Mutating a nanobody against an autophagy-related protein

Target, an autophagy-related protein from Alveolata: MAATTSLKESIPFEKRAAEATRILAKYPDRIPVICEKAPTCTLPEIQKKKFLVPSSMLCWEFKGIVLNNIHKVQQTAGGAMSSQEVIYLLADNKATKTGAPLAEIYENHKSDDGFLYMTYTAENTLGAVSSRLPL

Starting binder, a nanobody of 121 residues: QVQLVESGGGLVQAGGSLRLSCAASGFTSSIIYMAWYRQAPGKEREWVAAIFDGIGDRRYADSVKGRFTISRDNAKNTVYLQMNSLKPEDTAVYYCNVYTQEDSMLVDEYWGQGTQVTVSA

Backbone model:
Amino acid sequence: MAATTSLKESIPFEKRAAEATRILAKYPDRIPVICEKAPTCTLPEIQKKKFLVPSSMLCWEFKGIVLNNIHKVQQTAGGAMSSQEVIYLLADNKATKTGAPLAEIYENHKSDDGFLYMTYTAENTLGAVSSRLPL
Amino acid sequence: QVQLVESGGGLVQAGGSLRLSCAASGFTSSIIYMAWYRQAPGKEREWVAAIFDGIGDRRYADSVKGRFTISRDNAKNTVYLQMNSLKPEDTAVYYCNVYTQEDSMLVDEYWGQGTQVTVSA
């Protein structure tokens, strides 16, 4: 159980699925992604957790977008929190292949509600990434 | 109205240099990513270089590392590609690519019209 409730836990399945269905009907060439902080991570929570990205976007491009949002939160908070130049994106608790298109990750890891759920972490330990797919 | 205006292409001898510019105007959403792609005749469009808005992280395709430099002028909302030590295989149409995002989840993609770079032997 995470210290903070994830979107998947706080919003009923029917609402999540209805939203994804509506989005995909309007934007059939986009990937609906929900990206949240991993529970054990000390990085700040990003404010924009929902992303509707081009299906051709590569995982490293998306990782860069997420890192950019993290840095924006760090700047506005004025905190002493260390800036990480490297983060890891996980889908199904496995490191994502950075060279893969998000469409491939979506097809392999999408939730039954139609969203791709990802988490970000700064953990650079052997146990933090189950698939060991470093860049 | 959104515009991406590319310039700086042309004909250059092998070993020479060119500097491409892509000026972005009319965007109401935050530009979060700017990149250059290229397409040679008969080939698929390929990524060349990218720069992210935040700390200004830059990435390069292996084929251009050490020769090309991407940079951004935030005041002019313009991205540049400095191309040094040009080779005939760098001959292509070069395209500016931009992703934007605002407070909504939508990440939008925009392309410029392209600028021709020709490198003669």

The target site includes a strand surface around Lys50 to Pro54, a helical face running from Trp60 to Lys72, and nearby loops. Numbering is sequential along each chain, with no antibody scheme applied. All structures and binding effects here are computed, not measured in a laboratory. Each design mutates the best design so far and is compared with it.

Problem 1. How would you describe the impact of Phe52Leu on binding? Solution: Negative, by prediction. In CDR2, Phe52 rests against the target's Trp60, Glu61 and Gly64, whereas the leucine variant cannot be docked reliably. A broad aromatic ring probably covers this helical patch better than a smaller, branched chain.

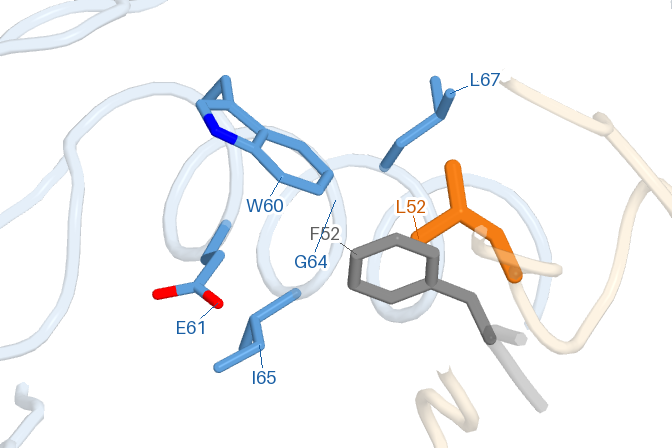
Phe52Leu beside target Trp60, Glu61 and Gly64, with the old side chain gray, the new one orange and target residues blue. Only one of the repeated predictions is pictured each time, with dashes for its possible hydrogen bonds; only those that persist from model to model count as bonds in the text.

Problem 2. Consider Asp57Ser + Leu106Met. Does it raise, lower or preserve binding? Solution: It is predicted to preserve it, and is not kept. CDR2's Asp57 only grazes target Leu67, and serine finds no lasting partner. In CDR3, methionine takes over leucine's packing against target Tyr27 and Leu52, one hydrophobic chain replacing another.

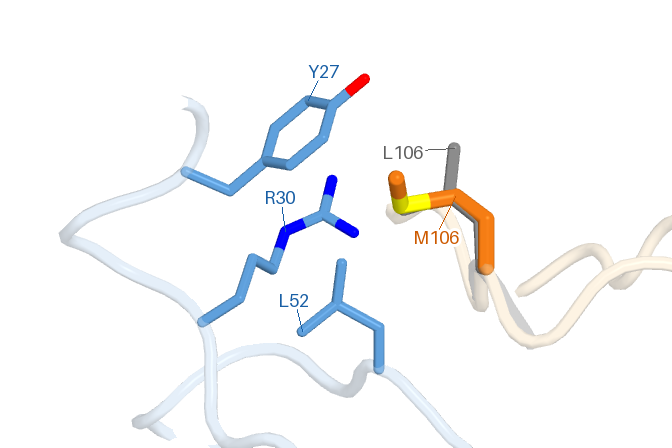
Leu106Met near target Tyr27, Arg30 and Leu52.

Problem 3. Would Asp53Thr + Met105Arg hurt the binder's grip? Solution: Yes, predicted binding weakens. CDR2's Asp53 hardly reaches the target, but CDR3's Met105 lies against target Ile23, Lys50, Phe51 and Leu52. The variant's placement is uncertain. A positive charge near Lys50 may be unfavorable, though neither mutation is tested alone.

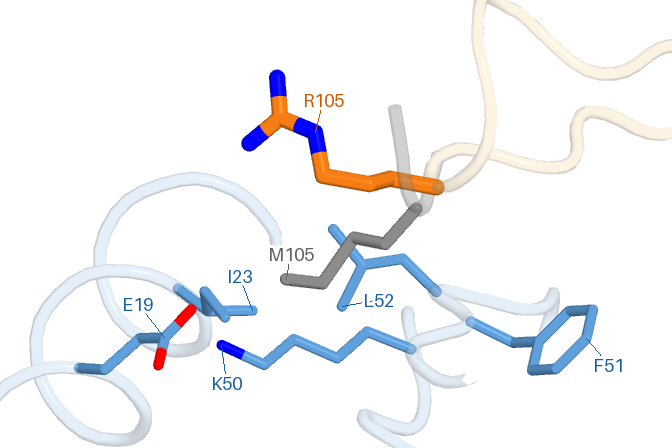
Met105Arg near target Ile23, Lys50, Phe51 and Leu52.

Problem 4. What impact does Phe52Leu + Val107Thr have? Solution: A strongly negative one in the model, with no dependable binding position. CDR3's Val107 normally packs against target Val53 and Pro54. The loss exceeds that of Phe52Leu alone, suggesting that threonine's hydroxyl suits this nonpolar spot poorly.

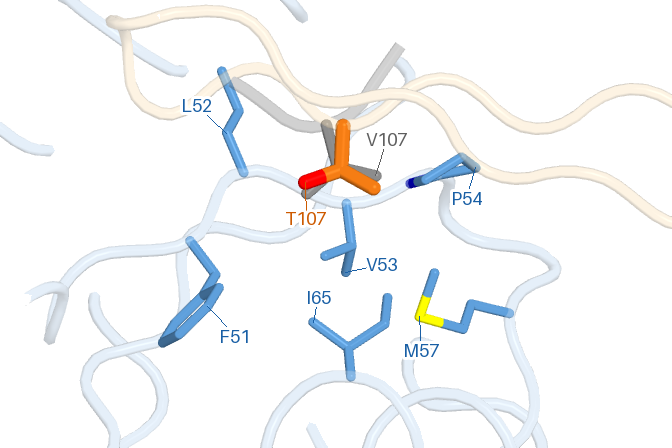
Val107Thr near target Leu52, Val53 and Pro54.

Problem 5. Does Leu106Gly + Val107Pro raise, lower or preserve binding? Solution: It lowers predicted binding sharply, leaving the docking uncertain. The original CDR3 residues pack against the target, and Val107 pairs its backbone with target Leu52. Glycine removes a side chain and proline lacks a backbone NH, so either could disrupt this strand-like pairing.

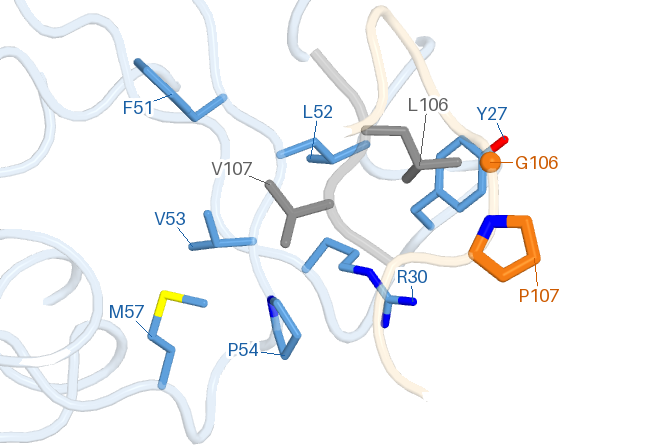
Leu106Gly + Val107Pro, laid onto the earlier design's pose, near target Tyr27, Leu52, Val53 and Pro54.

Problem 6. Would Gly54Thr + Met105Tyr + Leu106Arg hurt the grip? Solution: No, predicted binding holds steady, and the starting design stays. In CDR2, Thr54 adds a hydrogen bond to target Asn68 and packing on His71, Lys72 and Gln75. In CDR3, Tyr105 loses target Ile23 but keeps the backbone bond to Leu52, while Arg106 hydrogen-bonds to target Tyr27. Gains and losses may cancel.

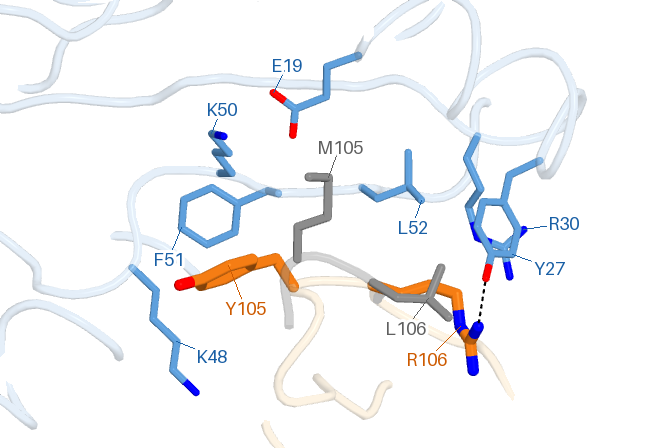
Met105Tyr + Leu106Arg near target Tyr27, Lys50, Phe51 and Leu52.

Problem 7. How would you describe the impact of Asp53Ser + Gly54Val + Met105Gly? Solution: Positive, by prediction, and all three are carried forward. Ser53 remains peripheral, while Val54 adds packing against target Asn68 and His71. Gly105 gives up methionine's packing yet retains the backbone bond to target Leu52, so a large side chain seems dispensable there. Binder Gln101 also gains a hydrogen bond to target Asn69. No single mutation can claim the credit.

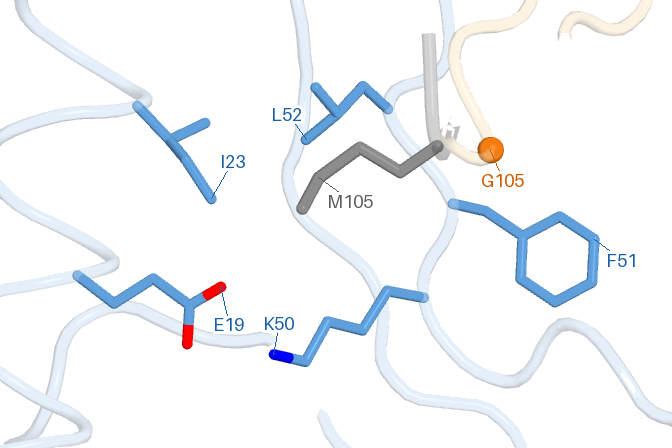
Met105Gly near target Ile23, Lys50, Phe51 and Leu52.

Problem 8. Consider Tyr99Lys. Is binding raised, lowered or preserved? Solution: Raised, the model says, and the mutation is kept. This CDR3 tyrosine touches target Met57 and hydrogen-bonds to Glu61. Lysine still reaches Met57 and forms a salt bridge with Glu61, so matching that negative charge probably accounts for the gain.

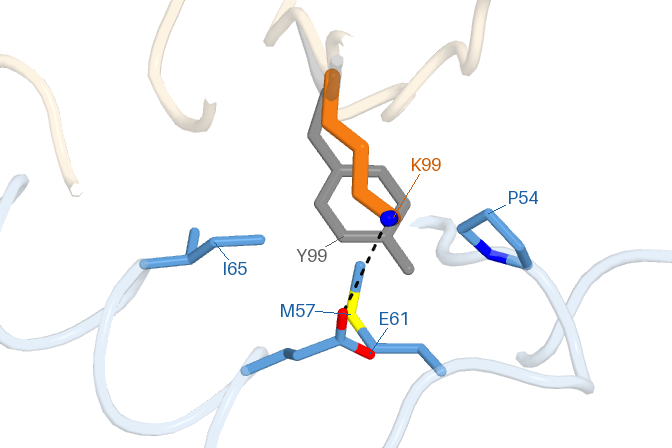
Tyr99Lys near target Met57 and Glu61.

Problem 9. Would Asp57Arg + Val107Ile hurt the grip? Solution: No, it is expected to improve it, and both are kept. Where aspartate only brushes target Ser83, the longer arginine hydrogen-bonds to the backbone of Ser83 and Glu85 and packs against Leu135. Ile107 retains valine's contacts and adds hydrophobic packing on target Leu52. Either or both may help.

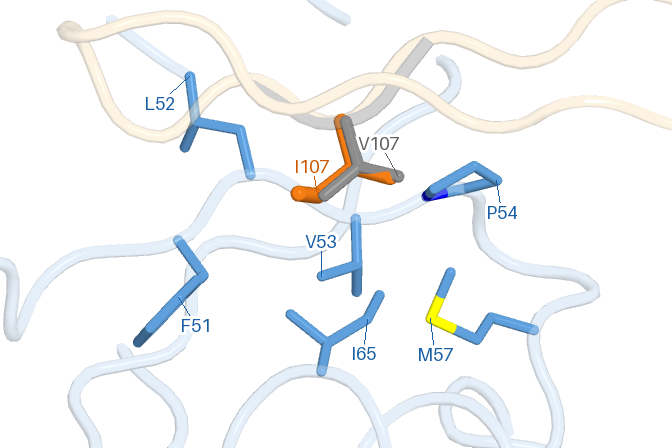
Val107Ile near target Leu52, Val53, Pro54 and Ile65.

Problem 10. What is the impact of Gln101Thr + Asp103Gln? Solution: Strongly negative, by prediction. In CDR3, the shorter threonine loses Gln101's hydrogen bond to target Asn69, and Gln103 loses Asp103's backbone bond to target Lys48. These polar links may steady the loop, though their separate worth is unknown.

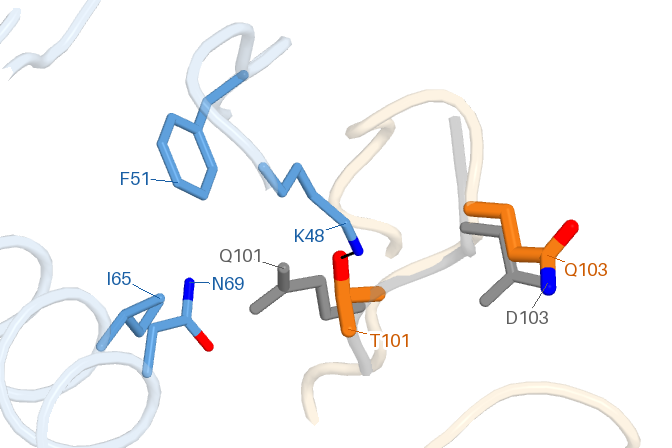
Gln101Thr + Asp103Gln near target Lys48 and Asn69.

Problem 11. Does Ile32Tyr + Tyr33Ile raise, lower or preserve binding? Solution: It preserves predicted binding and is set aside. In CDR1, Tyr32 keeps contact with target Ile65 and adds a hydrogen bond to Lys72. Ile33 picks up target Ile65 but gives up Trp60 and the hydrogen bond to Glu61. The trade appears roughly even.

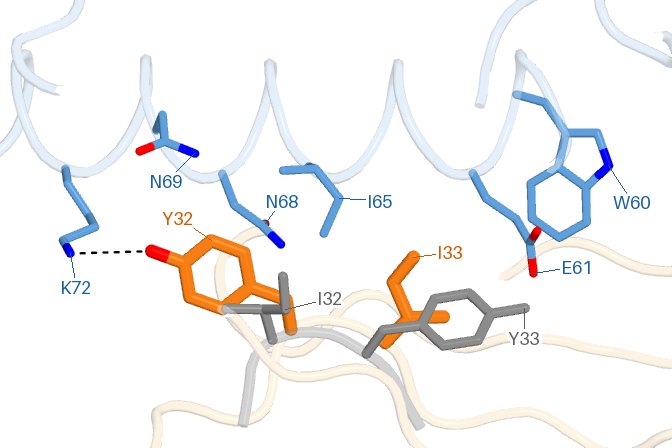
Ile32Tyr + Tyr33Ile near target Trp60, Glu61, Ile65 and Lys72.

Problem 12. Would Arg59Asn + Leu106Val hurt the grip? Solution: No, computed binding barely moves, and the best design so far stands. CDR2's Asn59 keeps target Trp60 but loses Leu135. Val106 keeps target Leu52 but loses Tyr27 and Arg30. The lost contacts seem to matter little.

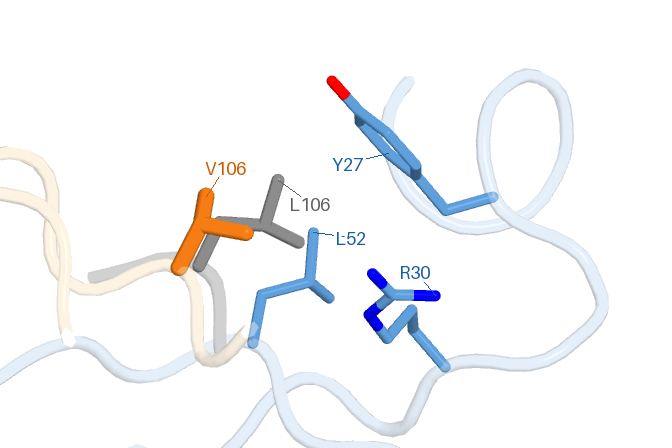
Leu106Val near target Tyr27, Arg30 and Leu52.

Problem 13. How would you describe the impact of Gly105Thr? Solution: Negative, in the model. Threonine keeps the backbone bond to target Leu52 and adds packing on Lys50, while binder Arg57 loses target Leu135. These contacts do not clearly explain the decline. Branching next to the backbone might constrain CDR3 in a way that glycine, methionine and tyrosine do not.

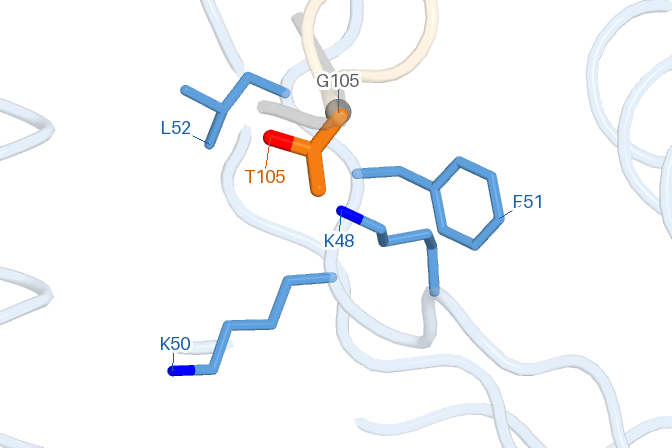
Gly105Thr near target Lys50, Phe51 and Leu52.

Problem 14. Consider Tyr33Ile + Leu106Ile. Does it raise, lower or preserve binding? Solution: It raises predicted binding, and both are carried forward. Ile33 still touches target Glu61 but loses tyrosine's hydrogen bond and its contact with Trp60. Ile106 retains only target Leu52. Binder Lys99 gains packing on Glu61, but the contacts mostly shrink and leave the improvement unexplained.

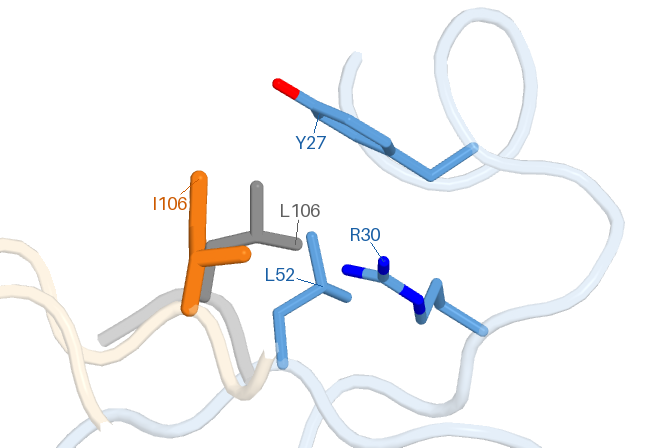
Leu106Ile near target Tyr27, Arg30 and Leu52.

Problem 15. Would Ile32Tyr + Gln101Glu hurt the grip? Solution: Yes, predicted binding weakens greatly. Tyr32 keeps isoleucine's packing on target Ile65 and Asn68 and adds a hydrogen bond to the Ile65 backbone. Glu101 keeps the bond to target Asn69 and adds a salt bridge with Lys48. These apparent gains cannot account for the loss. Tyr32 is tolerated in design 11, which casts suspicion on the glutamate without isolating it.

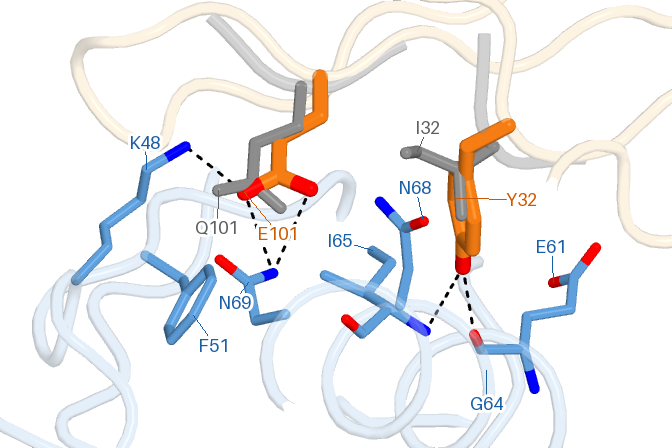
Ile32Tyr + Gln101Glu near target Lys48, Ile65, Asn68 and Asn69.

Problem 16. What impact does Glu109Ile have? Solution: A negligible one, by prediction, so it is not kept. This CDR3 glutamate has no persistent target partner, while isoleucine rests against target Pro54. That nonpolar contact, probably at the rim of the interface, seems to add little.

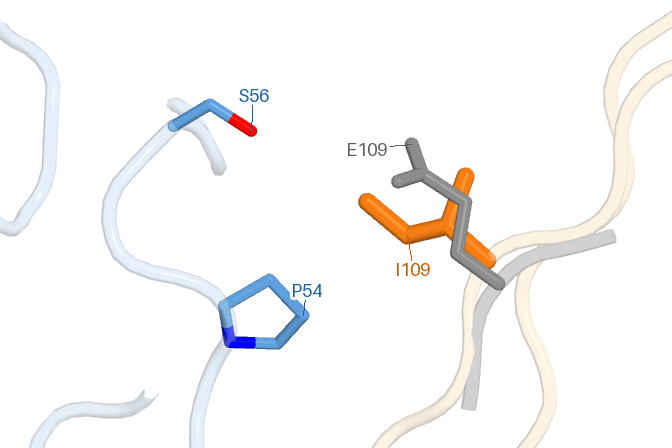
Glu109Ile near target Pro54 and Ser56.

Problem 17. Does Gln101Glu + Glu102Leu + Ser104Pro raise, lower or preserve binding? Solution: It lowers predicted binding steeply. All three lie in CDR3. Glu101 loses the hydrogen bond to target Asn69, and position 102 has no stable contact either way. Pro104 touches target Lys48 but loses serine's backbone bond to it. As in design 10, losing both links may unsettle the loop.

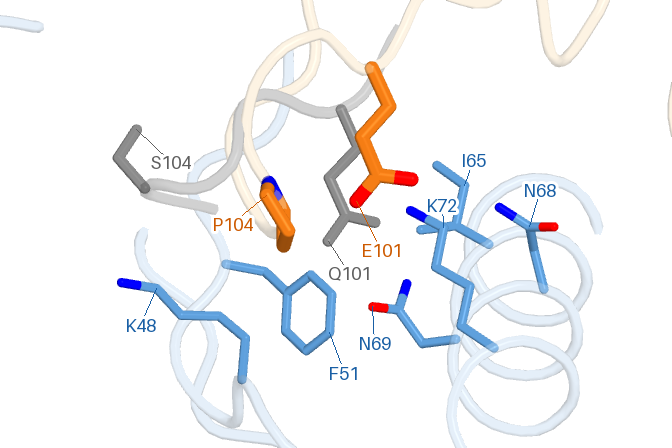
Gln101Glu + Ser104Pro near target Lys48 and Asn69.

The best overall is design 14, which has a confidently modelled interface and is predicted to bind far better than the start. It carries Tyr33Ile + Asp53Ser + Gly54Val + Asp57Arg + Tyr99Lys + Met105Gly + Leu106Ile + Val107Ile.

Final sequence: QVQLVESGGGLVQAGGSLRLSCAASGFTSSIIIMAWYRQAPGKEREWVAAIFSVIGRRRYADSVKGRFTISRDNAKNTVYLQMNSLKPEDTAVYYCNVKTQEDSGIIDEYWGQGTQVTVSA

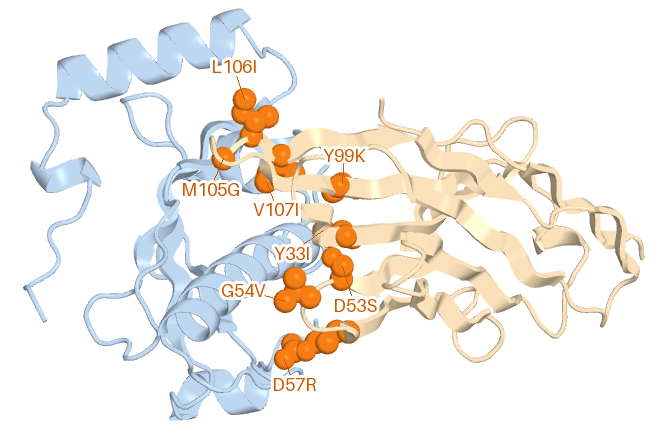
The whole final complex, with the target pale blue, the binder pale orange and side chains that differ from the start as orange spheres.

Along the target's strand, the predictions favor a CDR3 that pairs its backbone with Leu52 through binder positions 105 and 107. They prefer glycine to threonine at 105 and a branched hydrophobic residue at 107, while 106 accepts several side chains. Around this core, binder Lys99 and Asp108 meet the opposite charges of target Glu61 and Arg30, and binder Gln101 hydrogen-bonds to target Asn69.

On the helical face, the predictions favor aromatic Phe52 over target Trp60, which binder Trp47, Ala50 and Arg59 also touch. The best design adds nonpolar Ile32, Ile33 and Val54 along the helix, and a long Arg57 reaching the backbone of target Ser83 to Glu85.

The predictions argue against leucine at binder position 52 and threonine or proline at 107. They also discourage arginine at 105, proline at 104 and replacing Gln101, although these, like proline at 107, appear only alongside other mutations. Extra contacts alone do not ensure better predicted binding.